# Nanobody mutations at a mixed nonpolar and acidic site on a DUF2505 protein

A binder at this site had to cover nonpolar side chains without stranding the charged and polar groups beside them. The target, a DUF2505 domain-containing protein from Nocardiaceae, presented I60, P66, I79 and L151 alongside a helical stretch bearing E146, Q147, D153, N154 and E157. All structures and binding outcomes here were computed, and none was measured experimentally.

Target sequence: MPRPIAHSASVPASVDKVHAALVSEQYWKDRVADIGGPGAELVSITAINGTISVVISQSIPEDELPAAVTAFKKGPLVIERSESWGPFGGNRAEGKFGATVEGAPASISGTTLLEGDATSSTLSLSGTTEVKIPLFGSKIESMISEQVLALIDNEHEYTGNWIDKNL

Starting nanobody (VHH) sequence: QVQLVETGGGLVQPGGSLRLSCTASGFLLLFYNVTWYRQAPGKQRELVAVIRGLSGNTNYTDSVRGRFTISRDNTKNMVYLQMNSLKPEDTAVYYCNVKRNDSWGQGTQVTVSS

Folding the sequences together gives this model.
């Protein structure tokens, strides 16, 4: 059964600046370079009319993986992630997110929400984690959800810092 | 819900060294910003050092910069704090944790005394 995943974080920046960052190609290039890790790539990015669609690949070399992972997965651990954001209006924007693990029956998908005012913003997401392995899926889903939440926390913190420096 | 385990503390003379270790079961520290904190008697818990998830970038509070080194061994799922040139002011219980985890481990006592 798919496991719910939810996250909410405050960003100490005006909501229009947060949206401006999220739909900026430079923000995504900088984020991948600064916090994506050594194997990270910006696979595709499309910024059109105040919207964005991004695909990122994050790779952990096999020699950096714990033995618990390498016992079941040979080669690098490759996570493909997608994020999109719609247009800004009414101090609000909506989006989608997803992630898959190469060579594993694991996926995350859901929706994102940006809302706020002239001084602060809230970035939220809601969705599900699903691992299609009989008998063990719910425990593994919980572990994957926790790892993804850690990445999302880092990225939201990065967003605030990026805005301070660039906008 | 996630427990981190700290080890490596002890009694040491001023100028000495210790290496603390941090590990967790059930999640990979590689993905987390892992922070070492310390709490001296009668004081609030304070940040000491951070290692960022994936990138491995580090940062330190001013009082330990140049003396302490945070590092990570992903194959062992371990984060370390190498503490050199220890001073009596470094005496505290040391904890590791990650953002949004409300559970604290028992910590590891570091005592710097003649």
């Amino acid at each position: 059964m798919p496991r719910p995943i939810a996250h909410s974080a405050s960003v100490p920046a005006s909501v229009d600046k947060v949206h401006a960052a999220l739909v900026s190609e430079q923000y995504w290039k900088d984020r991948v370079a600064d916090i994506g890790g050594p194997g990270a790539e910006l696979v595709s990015i499309t910024a059109i009319n105040g919207t964005i669609s991004v695909v990122i690949s994050q790779s952990i070399p096999e020699d950096e993986l714990p033995a618990a992972v390498t016992a079941f997965k040979k080669g690098p651990l490759v996570i493909e992630r997608s994020e999109s954001w719609g247009p800004f209006g009414g101090n609000r924007a909506e989006g989608k997110f997803g992630a898959t693990v190469e060579g594993a029956p694991a996926s995350i998908s859901g929706t994102t929400l940006l809302e706020g005012d002239a001084t602060s913003s809230t970035l939220s997401l809601s969705g599900t984690t699903e691992v299609k392995i009989p008998l063990f899926g719910s425990k593994i889903e919980s572990m994957i959800s926790e790892q993804v939440l850690a990445l999302i926390d880092n990225e939201h913190e990065y967003t605030g810092n990026w805005i301070d420096k660039n906008l | 819900q996630v427990q981190l385990v700290e080890t490596g503390g002890g009694l040491v003379q001023p100028g000495g060294s210790l290496r603390l270790s941090c590990t967790a079961s059930g999640f990979l520290l590689l993905f987390y910003n892992v922070t070492w904190y310390r709490q001296a008697p009668g004081k609030q818990r304070e940040l000491v050092a951070v290692i960022r998830g994936l990138s491995g970038n580090t940062n330190y509070t001013d009082s330990v910069r140049g003396r302490f080194t945070i590092s990570r061994d992903n194959t062992k799922n371990m984060v370390y704090l190498q503490m050199n040139s220890l001073k009596p002011e470094d005496t505290a219980v040391y904890y590791c944790n990650v953002k949004r985890n409300d559970s604290w481990g028992q910590g590891t006592q570091v005592t710097v005394s003649s």

Residues were numbered sequentially along each chain, not by an antibody scheme. Each trial mutated the working design, meaning the best binder predicted up to that point.

## The CDR1 and CDR2 contacts

Trial 1 combined G53R and L54W in CDR2. Binder G53 had grazed target I35 and N154, while L54 lay against target I60 and L151. The variant was predicted to rank below the working design and was discarded. No reliable pose emerged. Both replacements added bulk and may have crowded the interface, but their effects could not be separated.

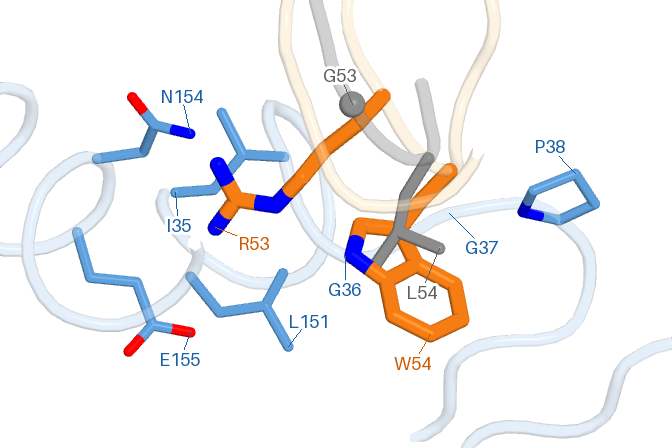
G53R and L54W near target I35, L151 and N154, with old side chains gray, new ones orange and target residues blue. In every panel, a dashed line is a polar contact in that particular model; some don't hold up in repeat predictions, and the text doesn't count them.

Trial 2 made N33F in CDR1, replacing an asparagine that hydrogen-bonded to target N154. The modelled binder held the target less firmly, and N33 was retained. The complex could not be placed with confidence, but a ring unable to make that hydrogen bond plausibly suited this polar surface poorly.

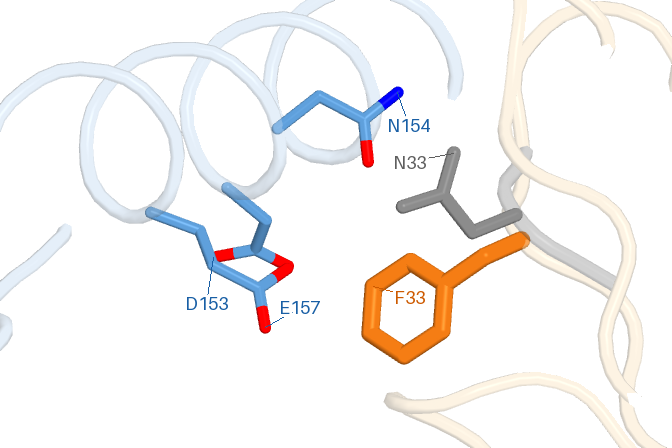
N33F beside target D153, N154 and E157.

Trial 3 tested L28F in CDR1, where the leucine rested on target P66 and Q147 and made a backbone hydrogen bond to Q147. Taken on its own, L28F appeared to favor predicted binding, and it entered the working design. The phenylalanine kept those contacts and also reached target A68, V69 and M143, suggesting better coverage of this nonpolar patch. Binder N33 gained a hydrogen bond to target E157.

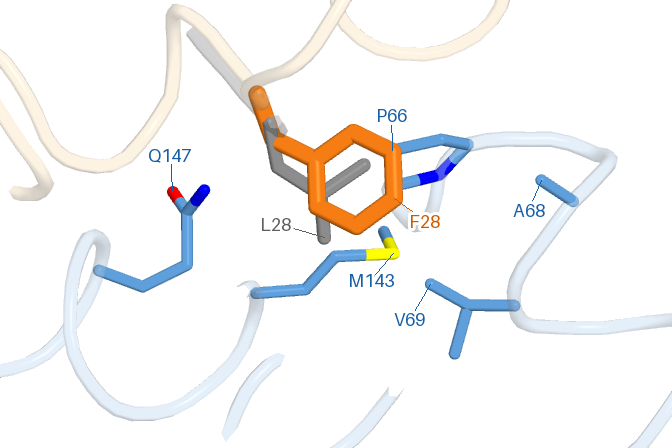
L28F among target P66, A68, V69, M143 and Q147.

## CDR3 and the surface around target I35

Trial 4 paired F28Q with R100S. Binder F28 covered the patch just described, while R100 in CDR3 formed salt bridges with target E146 and D153 and leaned on L149 and A150. With both mutations in place, the binder was predicted to bind far more loosely, so neither was kept. The pose was uncertain, and lost packing, lost charge pairing or both could have been responsible.

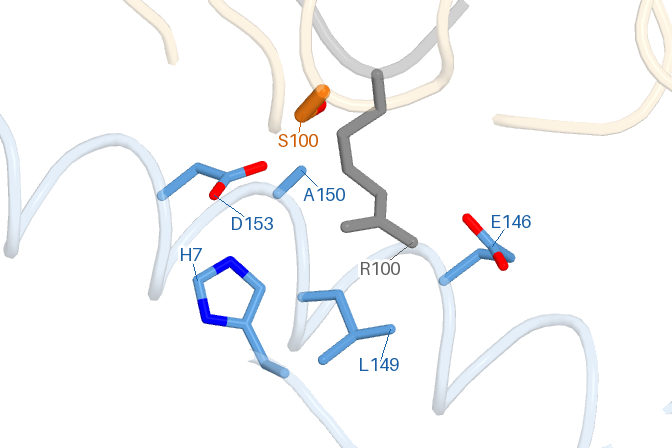
R100S, laid onto the earlier design's pose, near target E146, L149, A150 and D153.

Trial 5 introduced S55H in CDR2, where the serine touched target I35. Against the working design, the variant was predicted to bind more tightly, and it was adopted. The histidine still contacted I35, perhaps offering more surface while remaining polar. Elsewhere, binder F31 gained packing with target I79 and a backbone hydrogen bond to Q147, and binder Y32 settled against Q147. Binder F28 lost its packing on Q147, N33 its bond to target E157, and R100 its contact with target L149. The benefit may therefore have been partly indirect.

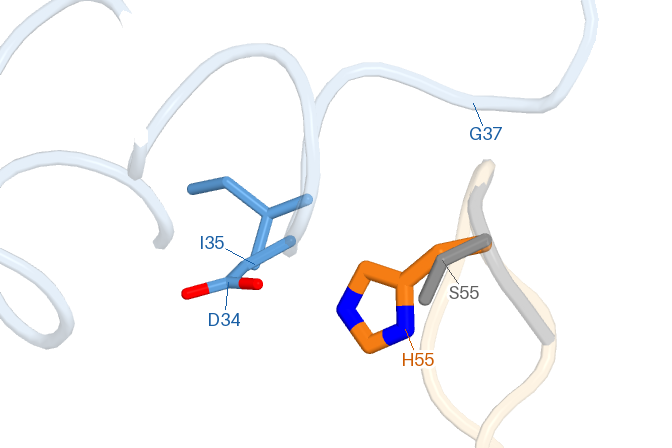
S55H beside target D34, I35 and G37.

Trial 6 examined R100S alone, at a stage when the arginine's salt bridge was with target E146. In the model it appeared to impair binding, and R100 stayed. No dependable pose was obtained, although serine may have been too short to maintain a polar contact with the helix.

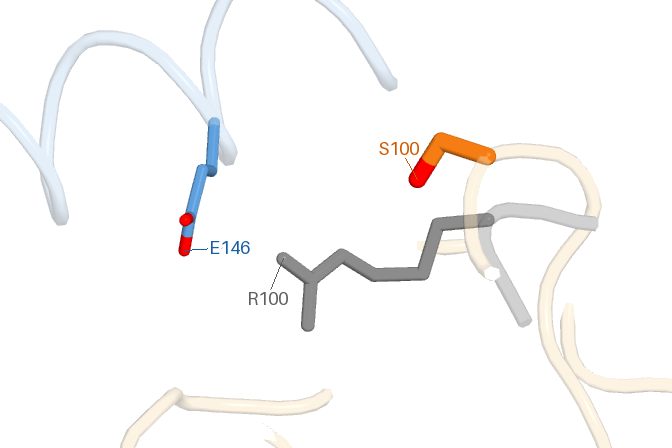
R100S near target E146.

Trial 7 made H55L, replacing the histidine that lay against target I35. This binder was predicted to rank far below the working design and was dropped. Its placement was unresolved. A nonpolar neighbor did not guarantee that leucine would suit, and histidine's flat shape or polarity may have mattered.

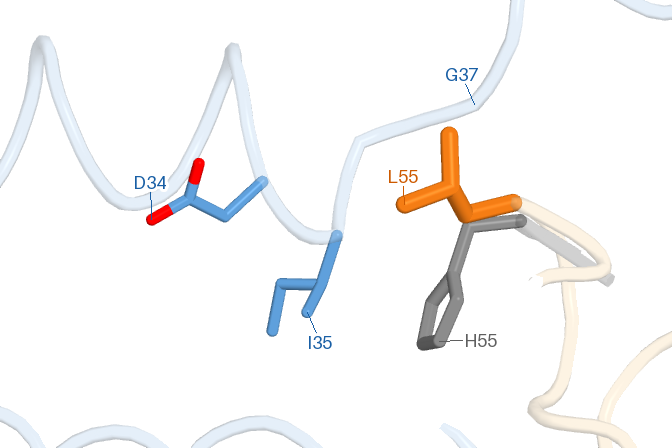
H55L beside target D34, I35 and G37.

## The nonpolar patches and the adjoining helix

Trial 8 combined F31Y in CDR1 with K99R in CDR3. Binder F31 nestled among target I60, I79, Q147 and L151, with a backbone hydrogen bond to Q147, whereas K99 only brushed target D153. The modelled binder held the target far less firmly, and both mutations were rejected. No credible pose was found. Burying a hydroxyl among nonpolar residues could have been costly, but K99R could not be excluded as the cause.

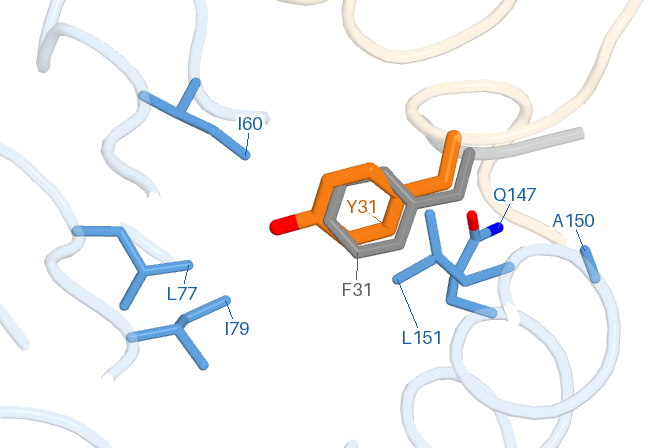
F31Y among target I60, L77, I79, Q147 and L151.

Trial 9 tested F28E, removing the ring that covered target P66, A68, V69 and M143. On its own, the mutation appeared roughly neutral for predicted binding, and the working design kept F28. Glutamate preserved the contacts with P66 and A68 and the backbone hydrogen bond to target Q147. Binder L30 gained packing on P66 and Q147, possibly offsetting the loss of V69 and M143. An aromatic ring thus seemed dispensable here.

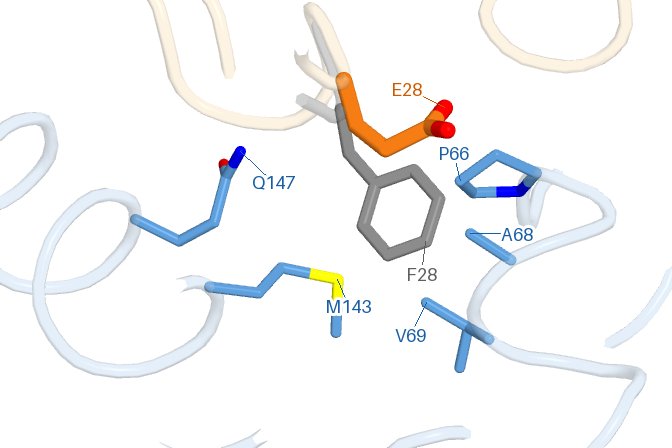
F28E among target P66, A68, V69, M143 and Q147.

Trial 10 made R100Q, replacing the binder arginine paired with target E146. Once glutamine was in place, the binder was predicted to bind more tightly, and the mutation was carried forward. Q100 hydrogen-bonded to target N154, while binder L54 lost contact with target G36. Together with the serine result, this suggested that polar reach mattered more than positive charge.

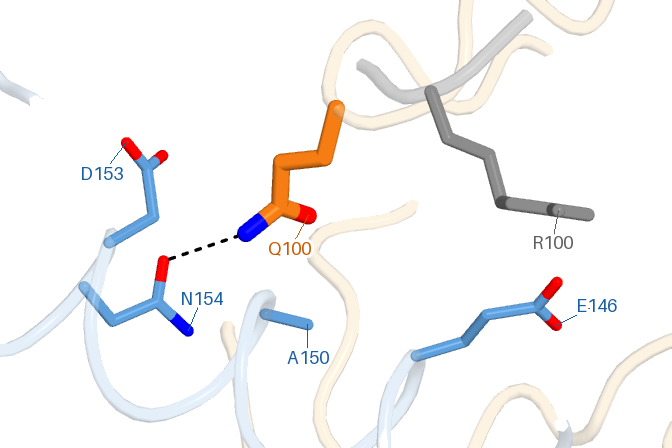
R100Q near target E146, A150, D153 and N154.

Trial 11 restored two starting residues through F28L and H55S. Binder F28 had covered the patch around target P66, and H55 had touched target I35. Compared with the working design, the variant was predicted to bind far more weakly and was set aside. It yielded no trustworthy pose. The result agreed with the earlier gains at these positions, without showing which reversal cost more.

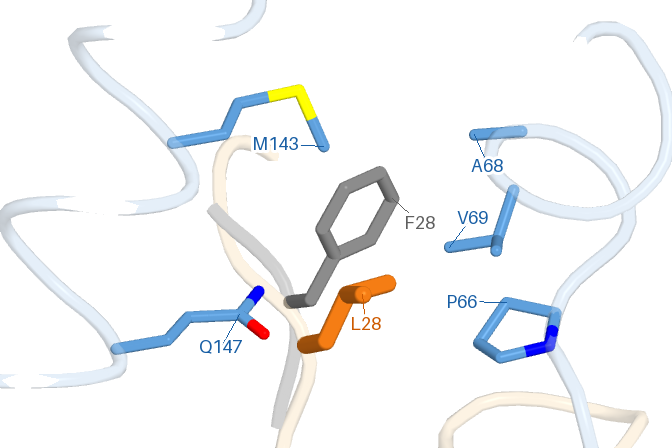
F28L among target P66, A68, V69, M143 and Q147.

## The helix face and neighboring CDR2

Trial 12 joined Y32Q and L54I. Binder Y32 rested on target Q147 and A150, and L54 on target G37 and I60. The pair appeared to enhance modelled binding, and both were kept. Q32 hydrogen-bonded to Q147, while I54 packed against target I60 and L151. Binder K99 gained a salt bridge with target D153, and Q100 moved onto target E146, hydrogen-bonding to its backbone. Binder F31 and Q100 both lost hydrogen bonds to target N154. Better polar pairing or a better aliphatic fit could have helped, but neither mutation was isolated.

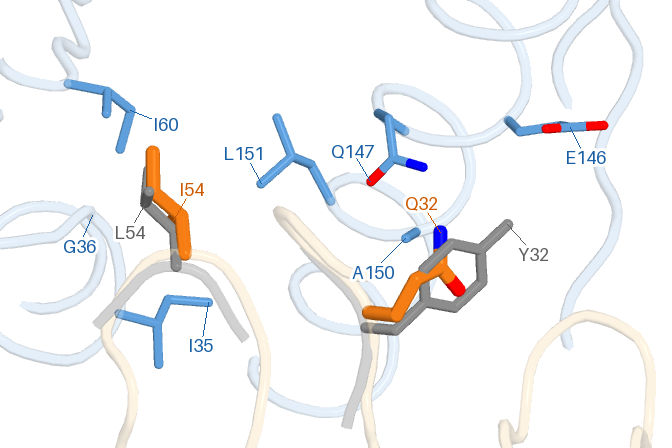
Y32Q and L54I near target I60, E146, Q147, A150 and L151.

Trial 13 made K99N, replacing the binder lysine now paired with target D153. The variant was predicted to rank below the working design, so K99 remained. The shorter, neutral asparagine scarcely reached D153, and binder Q100 lost its contacts with target E146. The salt bridge may have helped hold CDR3 against the helix.

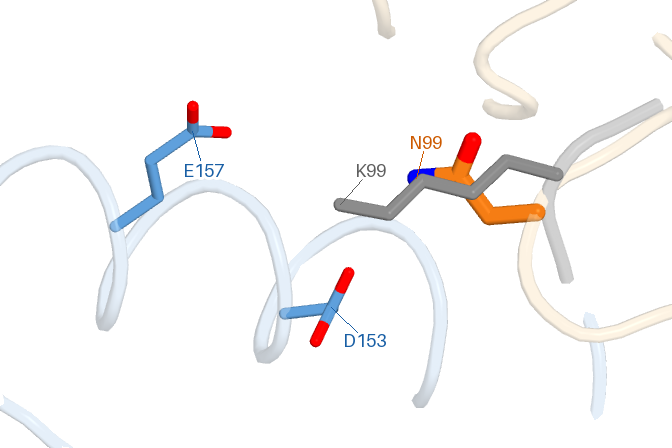
K99N near target D153 and E157.

Trial 14 combined N33R and R52K. Binder N33 hydrogen-bonded to target N154, and R52 in CDR2 formed a salt bridge with target E157. The modelled binder held the target more firmly, and both mutations were adopted. R33 and K52 each paired with E157, and K52 also lay against N154. Binder L30 gained packing on target P66 and Q147, as did I54 on target G36. Added positive charge near the acidic helix was a plausible explanation, though the individual contributions were unknown.

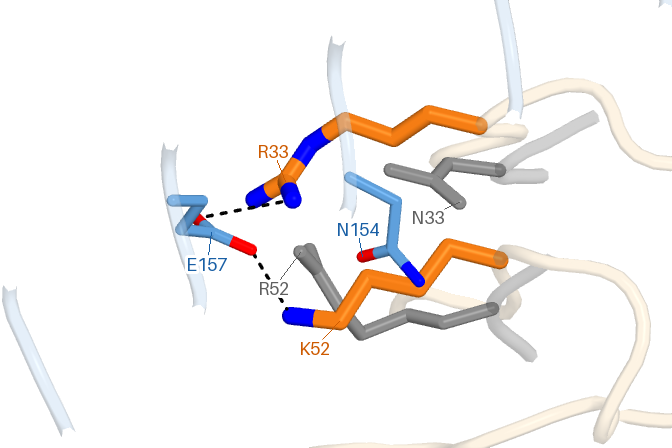
N33R and R52K beside target N154 and E157.

Trial 15 paired G53A with I54V. Binder G53 lightly touched target N154, while I54 contacted target G36, Q58, I60 and L151. Taken together, the mutations appeared strongly to disfavor predicted binding, and neither was kept. With no reliable pose, the cause remained open: alanine may have crowded or strained the loop, or valine may have left a gap.

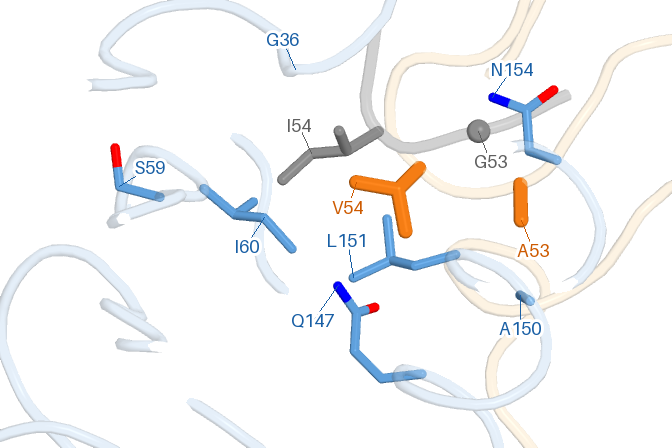
G53A and I54V near target G36, I60, L151 and N154.

## The interface as a whole

The best design came from trial 14 and carried L28F, Y32Q, N33R, R52K, L54I, S55H and R100Q. It was predicted to bind far better than the starting nanobody, with a confidently modelled interface.

Final sequence: QVQLVETGGGLVQPGGSLRLSCTASGFFLLFQRVTWYRQAPGKQRELVAVIKGIHGNTNYTDSVRGRFTISRDNTKNMVYLQMNSLKPEDTAVYYCNVKQNDSWGQGTQVTVSS

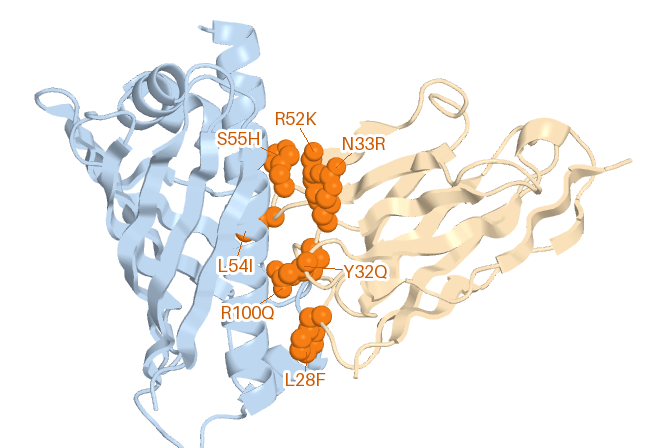
The final complex, with the target pale blue, the binder pale orange and side chains differing from the start shown as orange spheres.

The predictions favored a nonpolar center, with binder F31 and I54 against target I60 and L151, and L30 and F28 over target P66. Position 28 preferred phenylalanine to leucine but tolerated glutamate. At binder position 55, histidine suited the surface around target I35 better than serine or leucine did.

Along the helix, the predictions favored long polar side chains: binder Q32 and Q100 hydrogen-bonding around target E146 and Q147, K99 pairing with target D153, and R33 and K52 pairing with target E157. They argued against phenylalanine at binder position 33, asparagine at 99 and serine at 100. Replacing binder G53, placing tryptophan or valine at 54, and introducing F31Y or K99R also looked unfavorable, although each was tested only alongside another mutation.